User: The target is a DUF4157 domain-containing protein from Synechococcaceae: MRFSRSIRFAVLLAALLGFGLQASPARAERLKSIALLAGLLRRAGTETLVARDCPKQLMGAFVFARNAVVLCANNLKDDPERVWETLAHESAHVMQHCRRQPIFERDRLGLDFLLASHQSPELFKAVAQYHPSQHRTEIEARIVQGLPAEEVMNLFRRSCADRLL

The starting design is an 87-residue minibinder: DDDDVANTLIYQLFGGEITEDILQLLRFVVQRANEIADMDISKEEKRKLFEELRPRVEILKEAGVHFDFSDGGNTEDDQESKTFLNN

In silico complex, binder last:
Amino acid sequence: MRFSRSIRFAVLLAALLGFGLQASPARAERLKSIALLAGLLRRAGTETLVARDCPKQLMGAFVFARNAVVLCANNLKDDPERVWETLAHESAHVMQHCRRQPIFERDRLGLDFLLASHQSPELFKAVAQYHPSQHRTEIEARIVQGLPAEEVMNLFRRSCADRLL
Amino acid sequence: DDDDVANTLIYQLFGGEITEDILQLLRFVVQRANEIADMDISKEEKRKLFEELRPRVEILKEAGVHFDFSDGGNTEDDQESKTFLNN
């Protein structure tokens, strides 16, 4: 009789997972990554705030004094790829907040930037618009948003380990 | 009866709606900077309007606000607003 509870639980889990069967495998995998990273942010004590009326072109913001992430729903339009990119970008700022210092060593940053900027040059054009004191902070976030999802989550776990108890 | 999964994704994952004074200031500052950049006026007049806005930008900087804009916006006006806000 003990397996009857386990069987019922497994059947309920299978039914819940079945609701996503209409999504493409890539979309379903992205939705899982978003949920996992969002969970890590909440566990680390980061405020996660949603705005419906962000100005044109603003996708998100990080408020360092508040340890708060803002996501601009009206501009993200719930596109899973756009949401992932923005969430991963903001998670880098949370990592910087956790560490109270940059994520990458200076030597590694230079190499990672060179590689990423050759692969996605448009992604890094806008860094020049920031004050030079913010270049490292923004470059790191743009590198992180381009990493595989598992690497982002592992980097977050290491960077914010003291907050993930 | 069925919710659009794309429309509810962010709200299902993130429960907070913003009512904070700092977010209201952020919205105003970014919107105003965009308006100034889009105005059909001289560079000197734009400079004066941006300088009127600067004290509010400094409040956001003291709070450590970091703006994350889309990478589209190759127009001179888009770059002008972003440059002002991020410097």

How does it sit?

Advisor: Its first helix and the following loop place Ile10, Leu13 and Phe14 against a largely nonpolar target surface. Its second helix passes the target's Val70, Asp53 and Pro55, while binder residues 63 to 70 pair backbone to backbone with a target strand and its flanks. These structures, like every verdict on stronger, weaker or unchanged binding, are computed rather than measured. Each variant is compared with the baseline, the best design so far.

User: What does changing the binder's Gly64 to Asp do?

Advisor: It scores level with the baseline and is not kept. This loop residue retains its backbone hydrogen bond with the target's Phe64 and adds side-chain contact there, while binder Leu13 loses touch with target Ile34.

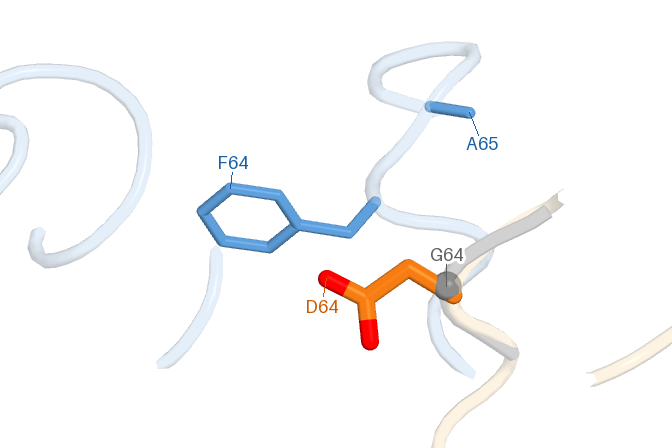
Gly64 to Asp near target Phe64 and Ala65, with the old residue gray, the new orange and the target blue. Dashes in these pictures mark polar contacts in a single prediction; only those that persist from model to model count as bonds in the text.

User: And Asn87 to Leu?

Advisor: The calculation disfavors it. The binder's terminal Asn hydrogen-bonds to the backbone of target Gln129 and rests against His131. Leu has no reliable placement, but its side chain cannot make that bond, which may explain the drop.

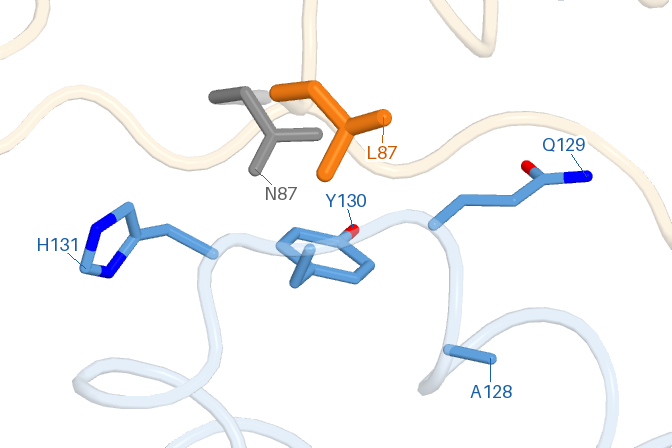
Asn87 to Leu, with target Gln129, Tyr130 and His131.

User: What about His66 to Trp with Phe67 to Tyr?

Advisor: The pair scores below the baseline. In the binder's strand, His66 meets the target's His93 and Tyr130 and hydrogen-bonds to Glu138, while Phe67 touches target Leu58. Larger rings may fit poorly, but their positions are uncertain, and neither change can be blamed alone.

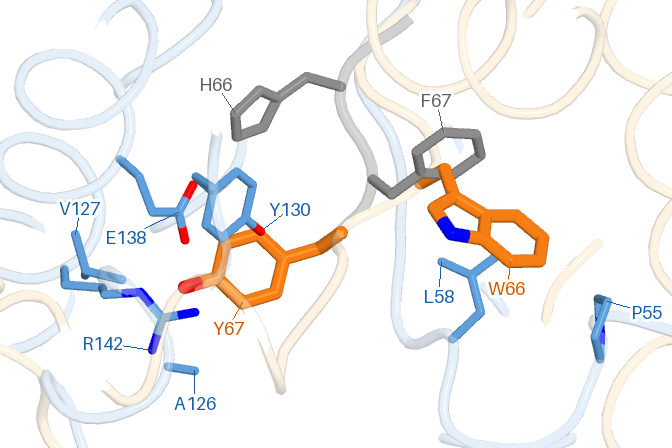
His66 to Trp and Phe67 to Tyr, overlaid on the baseline pose near target Leu58, Tyr130 and Glu138.

User: How does Val65 to Leu fare?

Advisor: It scores far below the baseline. Val65 lies against the target's Val63 within the paired strands. Branching close to the backbone suits a strand, so Leu may disturb the pairing, though no dependable structure confirms this.

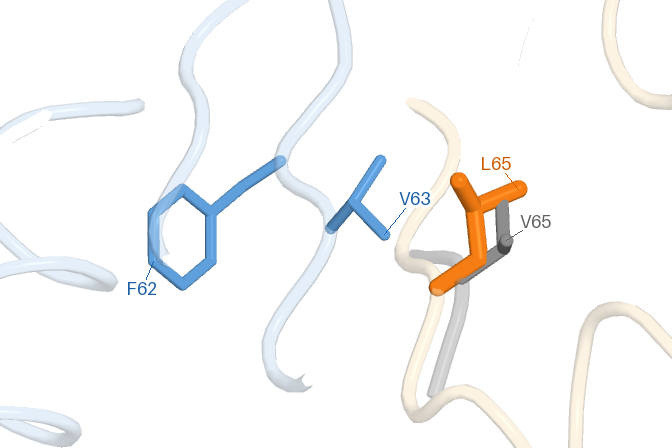
Val65 to Leu, beside target Phe62 and Val63.

User: Leu9 to Phe together with Gln79 to Arg?

Advisor: They score about the same, so the baseline stays. In the first helix, Leu9 touches the target's Leu31, and Phe also reaches residues including Ile34, Pro80 and Val83. In the fourth helix, Gln and Arg alike only graze target Gln129. The wider contact brings no net predicted gain.

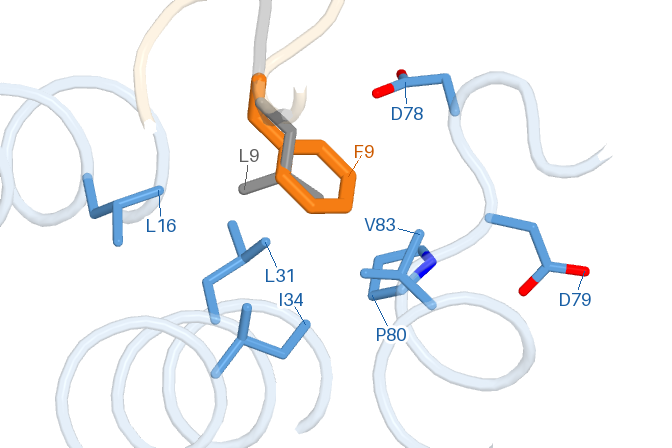
Leu9 to Phe, among target Leu31, Ile34, Pro80 and Val83.

User: And Leu9 to Trp alone?

Advisor: The calculation has no preference, and Leu stays. Trp covers much the same patch as Phe and hydrogen-bonds to target Asp78. Losses elsewhere, including binder Tyr11 against target Ala73, may offset this, or position 9 may simply matter little.

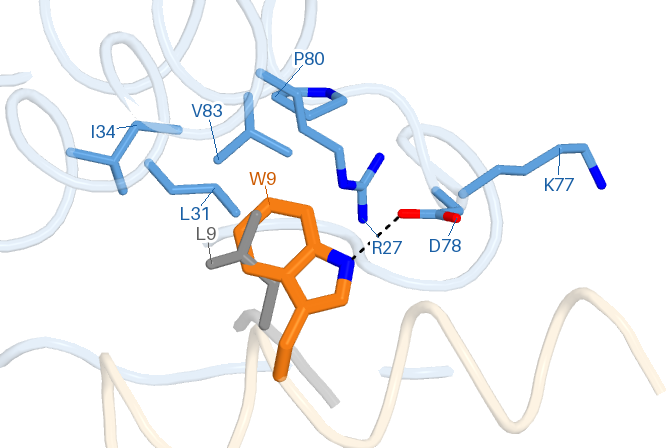
Leu9 to Trp, with target Leu31, Asp78 and Val83.

User: What happens with Gln31 to Ile?

Advisor: It is disfavored. Gln31, in the second helix, only brushes the target's Pro55, and Ile cannot be placed with confidence. The contacts do not explain this result.

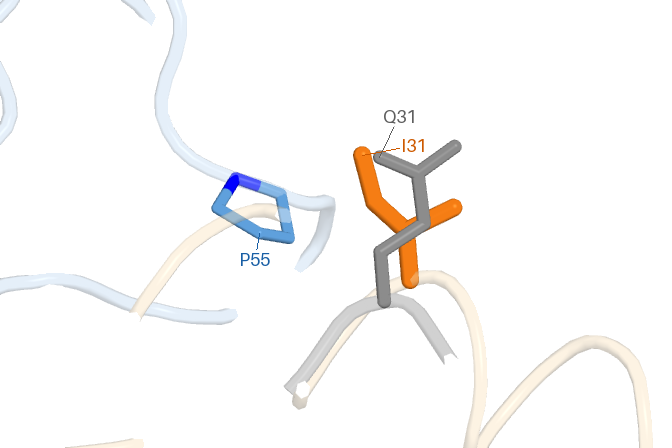
Gln31 to Ile, near target Pro55.

User: Ser70 to Val?

Advisor: This variant scores below the baseline. Just past the binder's strand, Ser70 makes a backbone hydrogen bond with the target's Gln57 and touches Met59. Val's position is unresolved, but a branched side chain may be awkward in this loop.

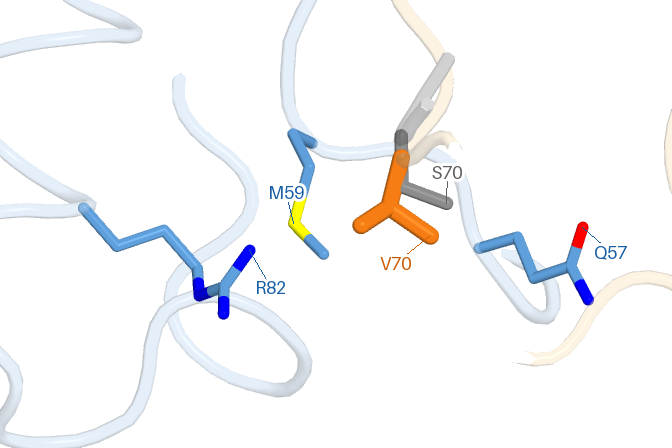
Ser70 to Val, with target Gln57, Met59 and Arg82.

User: What about Arg27 to Phe?

Advisor: It scores above the baseline and is carried forward. Arg27, in the second helix, forms a salt bridge with the target's Asp53. Phe gives that up but lies against the target's Ala51, Asp53, Cys54, Pro55 and Leu58. Covering this mostly nonpolar patch seems worth more than the charge pair.

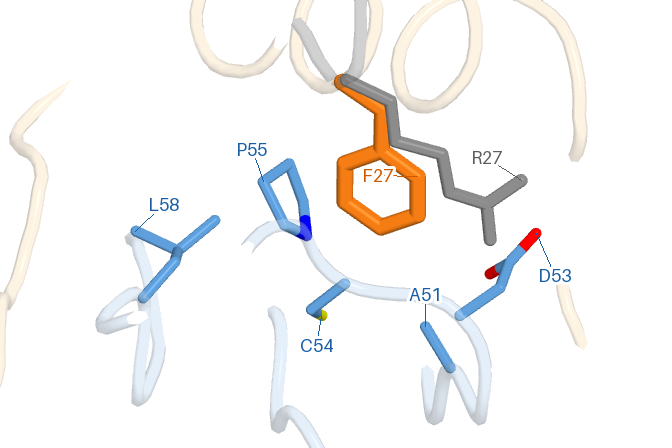
Arg27 to Phe, among target Ala51, Asp53, Pro55 and Leu58.

User: And Gln79 to Asn?

Advisor: It roughly ties, so Gln remains. In the current baseline, Gln79 hydrogen-bonds to the target's Gln129, and the shorter amide does the same.

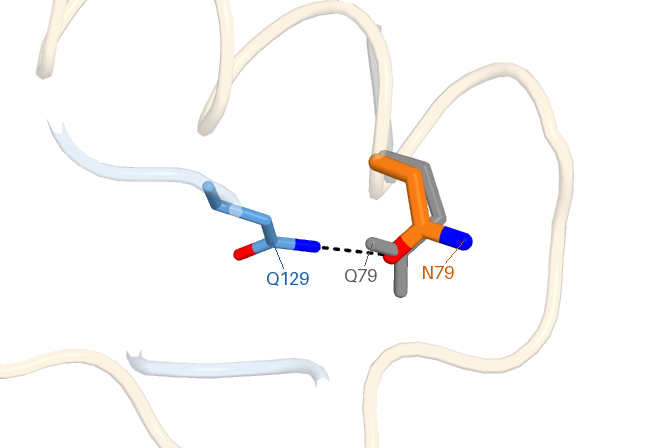
Gln79 to Asn, beside target Gln129.

User: How does Phe67 to Met fare?

Advisor: The calculation favors it, and it joins the baseline. Met keeps the backbone hydrogen bond to target Tyr130 but leaves target Leu58, which binder Leu26 now touches. Binder His66 gains contact with target Tyr130, while binder Tyr11 loses target Arg52. A flexible side chain may let its neighbors settle better.

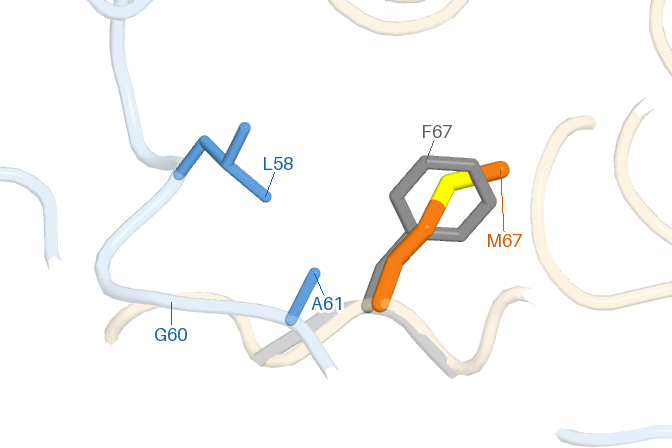
Phe67 to Met, with target Leu58, Gly60 and Ala61.

User: Leu23 to Phe?

Advisor: It scores above the baseline and is kept. From the second helix, Leu touches the target's Val70, whereas Phe also reaches Leu49 and Val63. The ring probably covers this hydrophobic face of the target's strands more fully.

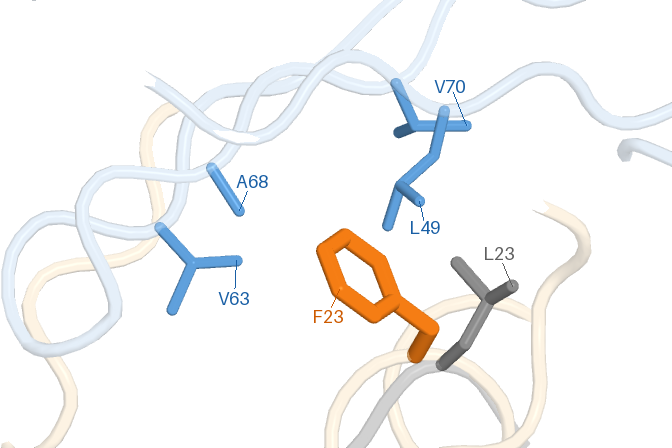
Leu23 to Phe, among target Leu49, Val63 and Val70.

User: What about Leu9 to Pro with Ile18 to Ala?

Advisor: Together they are favored, and both enter the baseline. Leu9 at this stage touches target Leu16, while Pro has no consistent partner. In the loop, Ala18 retains Ile's contact with the target's Leu49 and adds contact with Val70 and a backbone hydrogen bond with Val50, perhaps because a smaller side chain allows a closer approach. Binder Asp4 also gains a salt bridge with target Arg52. Neither change can take the credit alone.

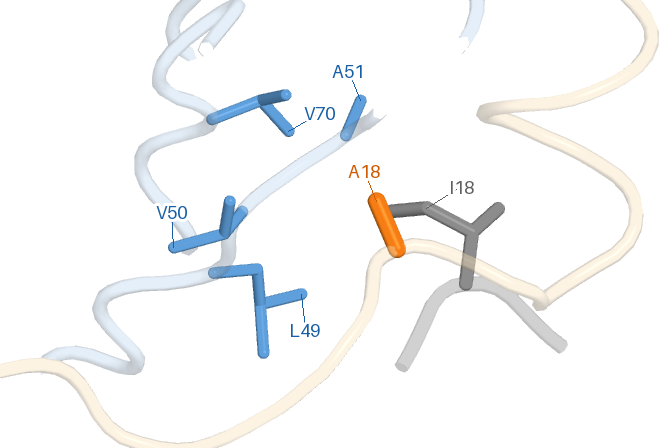
Ile18 to Ala, with target Leu49, Val50 and Val70.

User: And Asp68 to Ile?

Advisor: It scores about even and is not adopted. This strand Asp hydrogen-bonds to the target's His89 but sits near the like charges of Glu90 and Glu138. Ile keeps the backbone pairing and adds side-chain contact with target Met59. Relief from repulsion may balance the lost hydrogen bond.

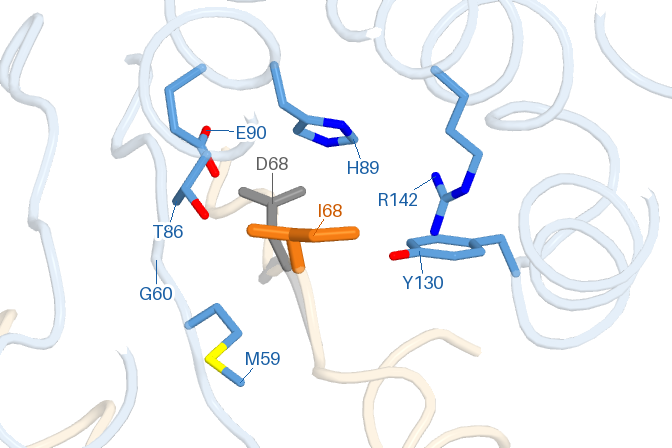
Asp68 to Ile, near target Met59, His89 and Glu90.

User: What does Ala6 to Leu do?

Advisor: The calculation is indifferent, so Ala stays. In the binder's opening loop, Ala touches the target's Arg52, and Leu reaches Val50 too. However, binder Asp4, Val5 and Asn7 lose contacts, which may cancel the gain.

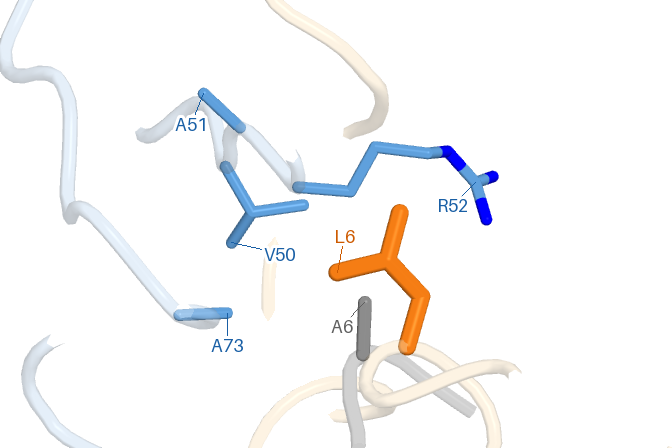
Ala6 to Leu, beside target Val50 and Arg52.

User: Leu13 to Asp with Val65 to Tyr?

Advisor: This pair is strongly disfavored. In the first helix, Asp13 keeps contact with the target's Ala35 and Arg42 but loses Ile34, and brings charge to a nonpolar surface. Tyr65 only skims target Val63, where Val sits snugly. Either change could hurt, although the earlier Leu result suggests position 65 is sensitive.

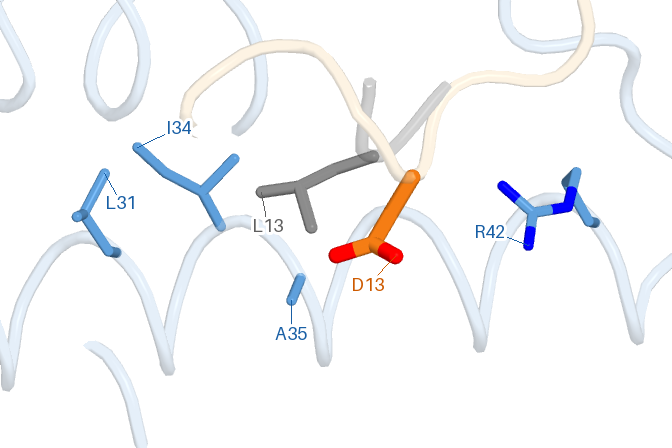
Leu13 to Asp, with target Ile34, Ala35 and Arg42.

User: Which design comes out best?

Advisor: The one combining Leu9 to Pro, Ile18 to Ala, Leu23 to Phe, Arg27 to Phe and Phe67 to Met: DDDDVANTPIYQLFGGEATEDIFQLLFFVVQRANEIADMDISKEEKRKLFEELRPRVEILKEAGVHMDFSDGGNTEDDQESKTFLNN

It scores far above the start, and its interface is predicted with confidence.

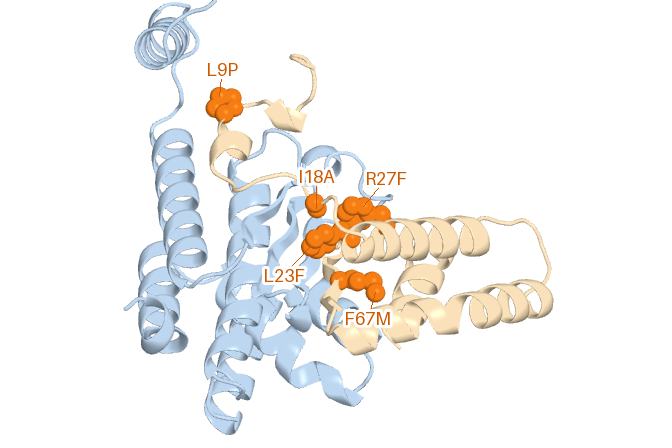
The final complex, with the target pale blue, the binder pale orange and side chains that differ from the start as orange spheres.

User: So what does this target want from a binder?

Advisor: The predictions favor backbone pairing supported by nonpolar packing. Along the binder's strand, that means Val at 65, Met over Phe at 67, and retaining His66 beside target Glu138, while 68 accepts Asp or Ile. In the second helix, they favor Phe at 23 and 27, covering the target's patches around Val70 and Pro55. Binder Ile10, Leu13 and Phe14 supply further hydrophobic contact, and Ala18 is favored in company with Pro9.

They argue against Leu at 65, Val in place of Ser70, and hydrophobic replacements for Gln31 or Asn87, as well as Trp66 with Tyr67 and Asp13 with Tyr65. Added contact alone is not enough: larger side chains at binder positions 6, 9 and 64 touch more of the target without improving predicted binding.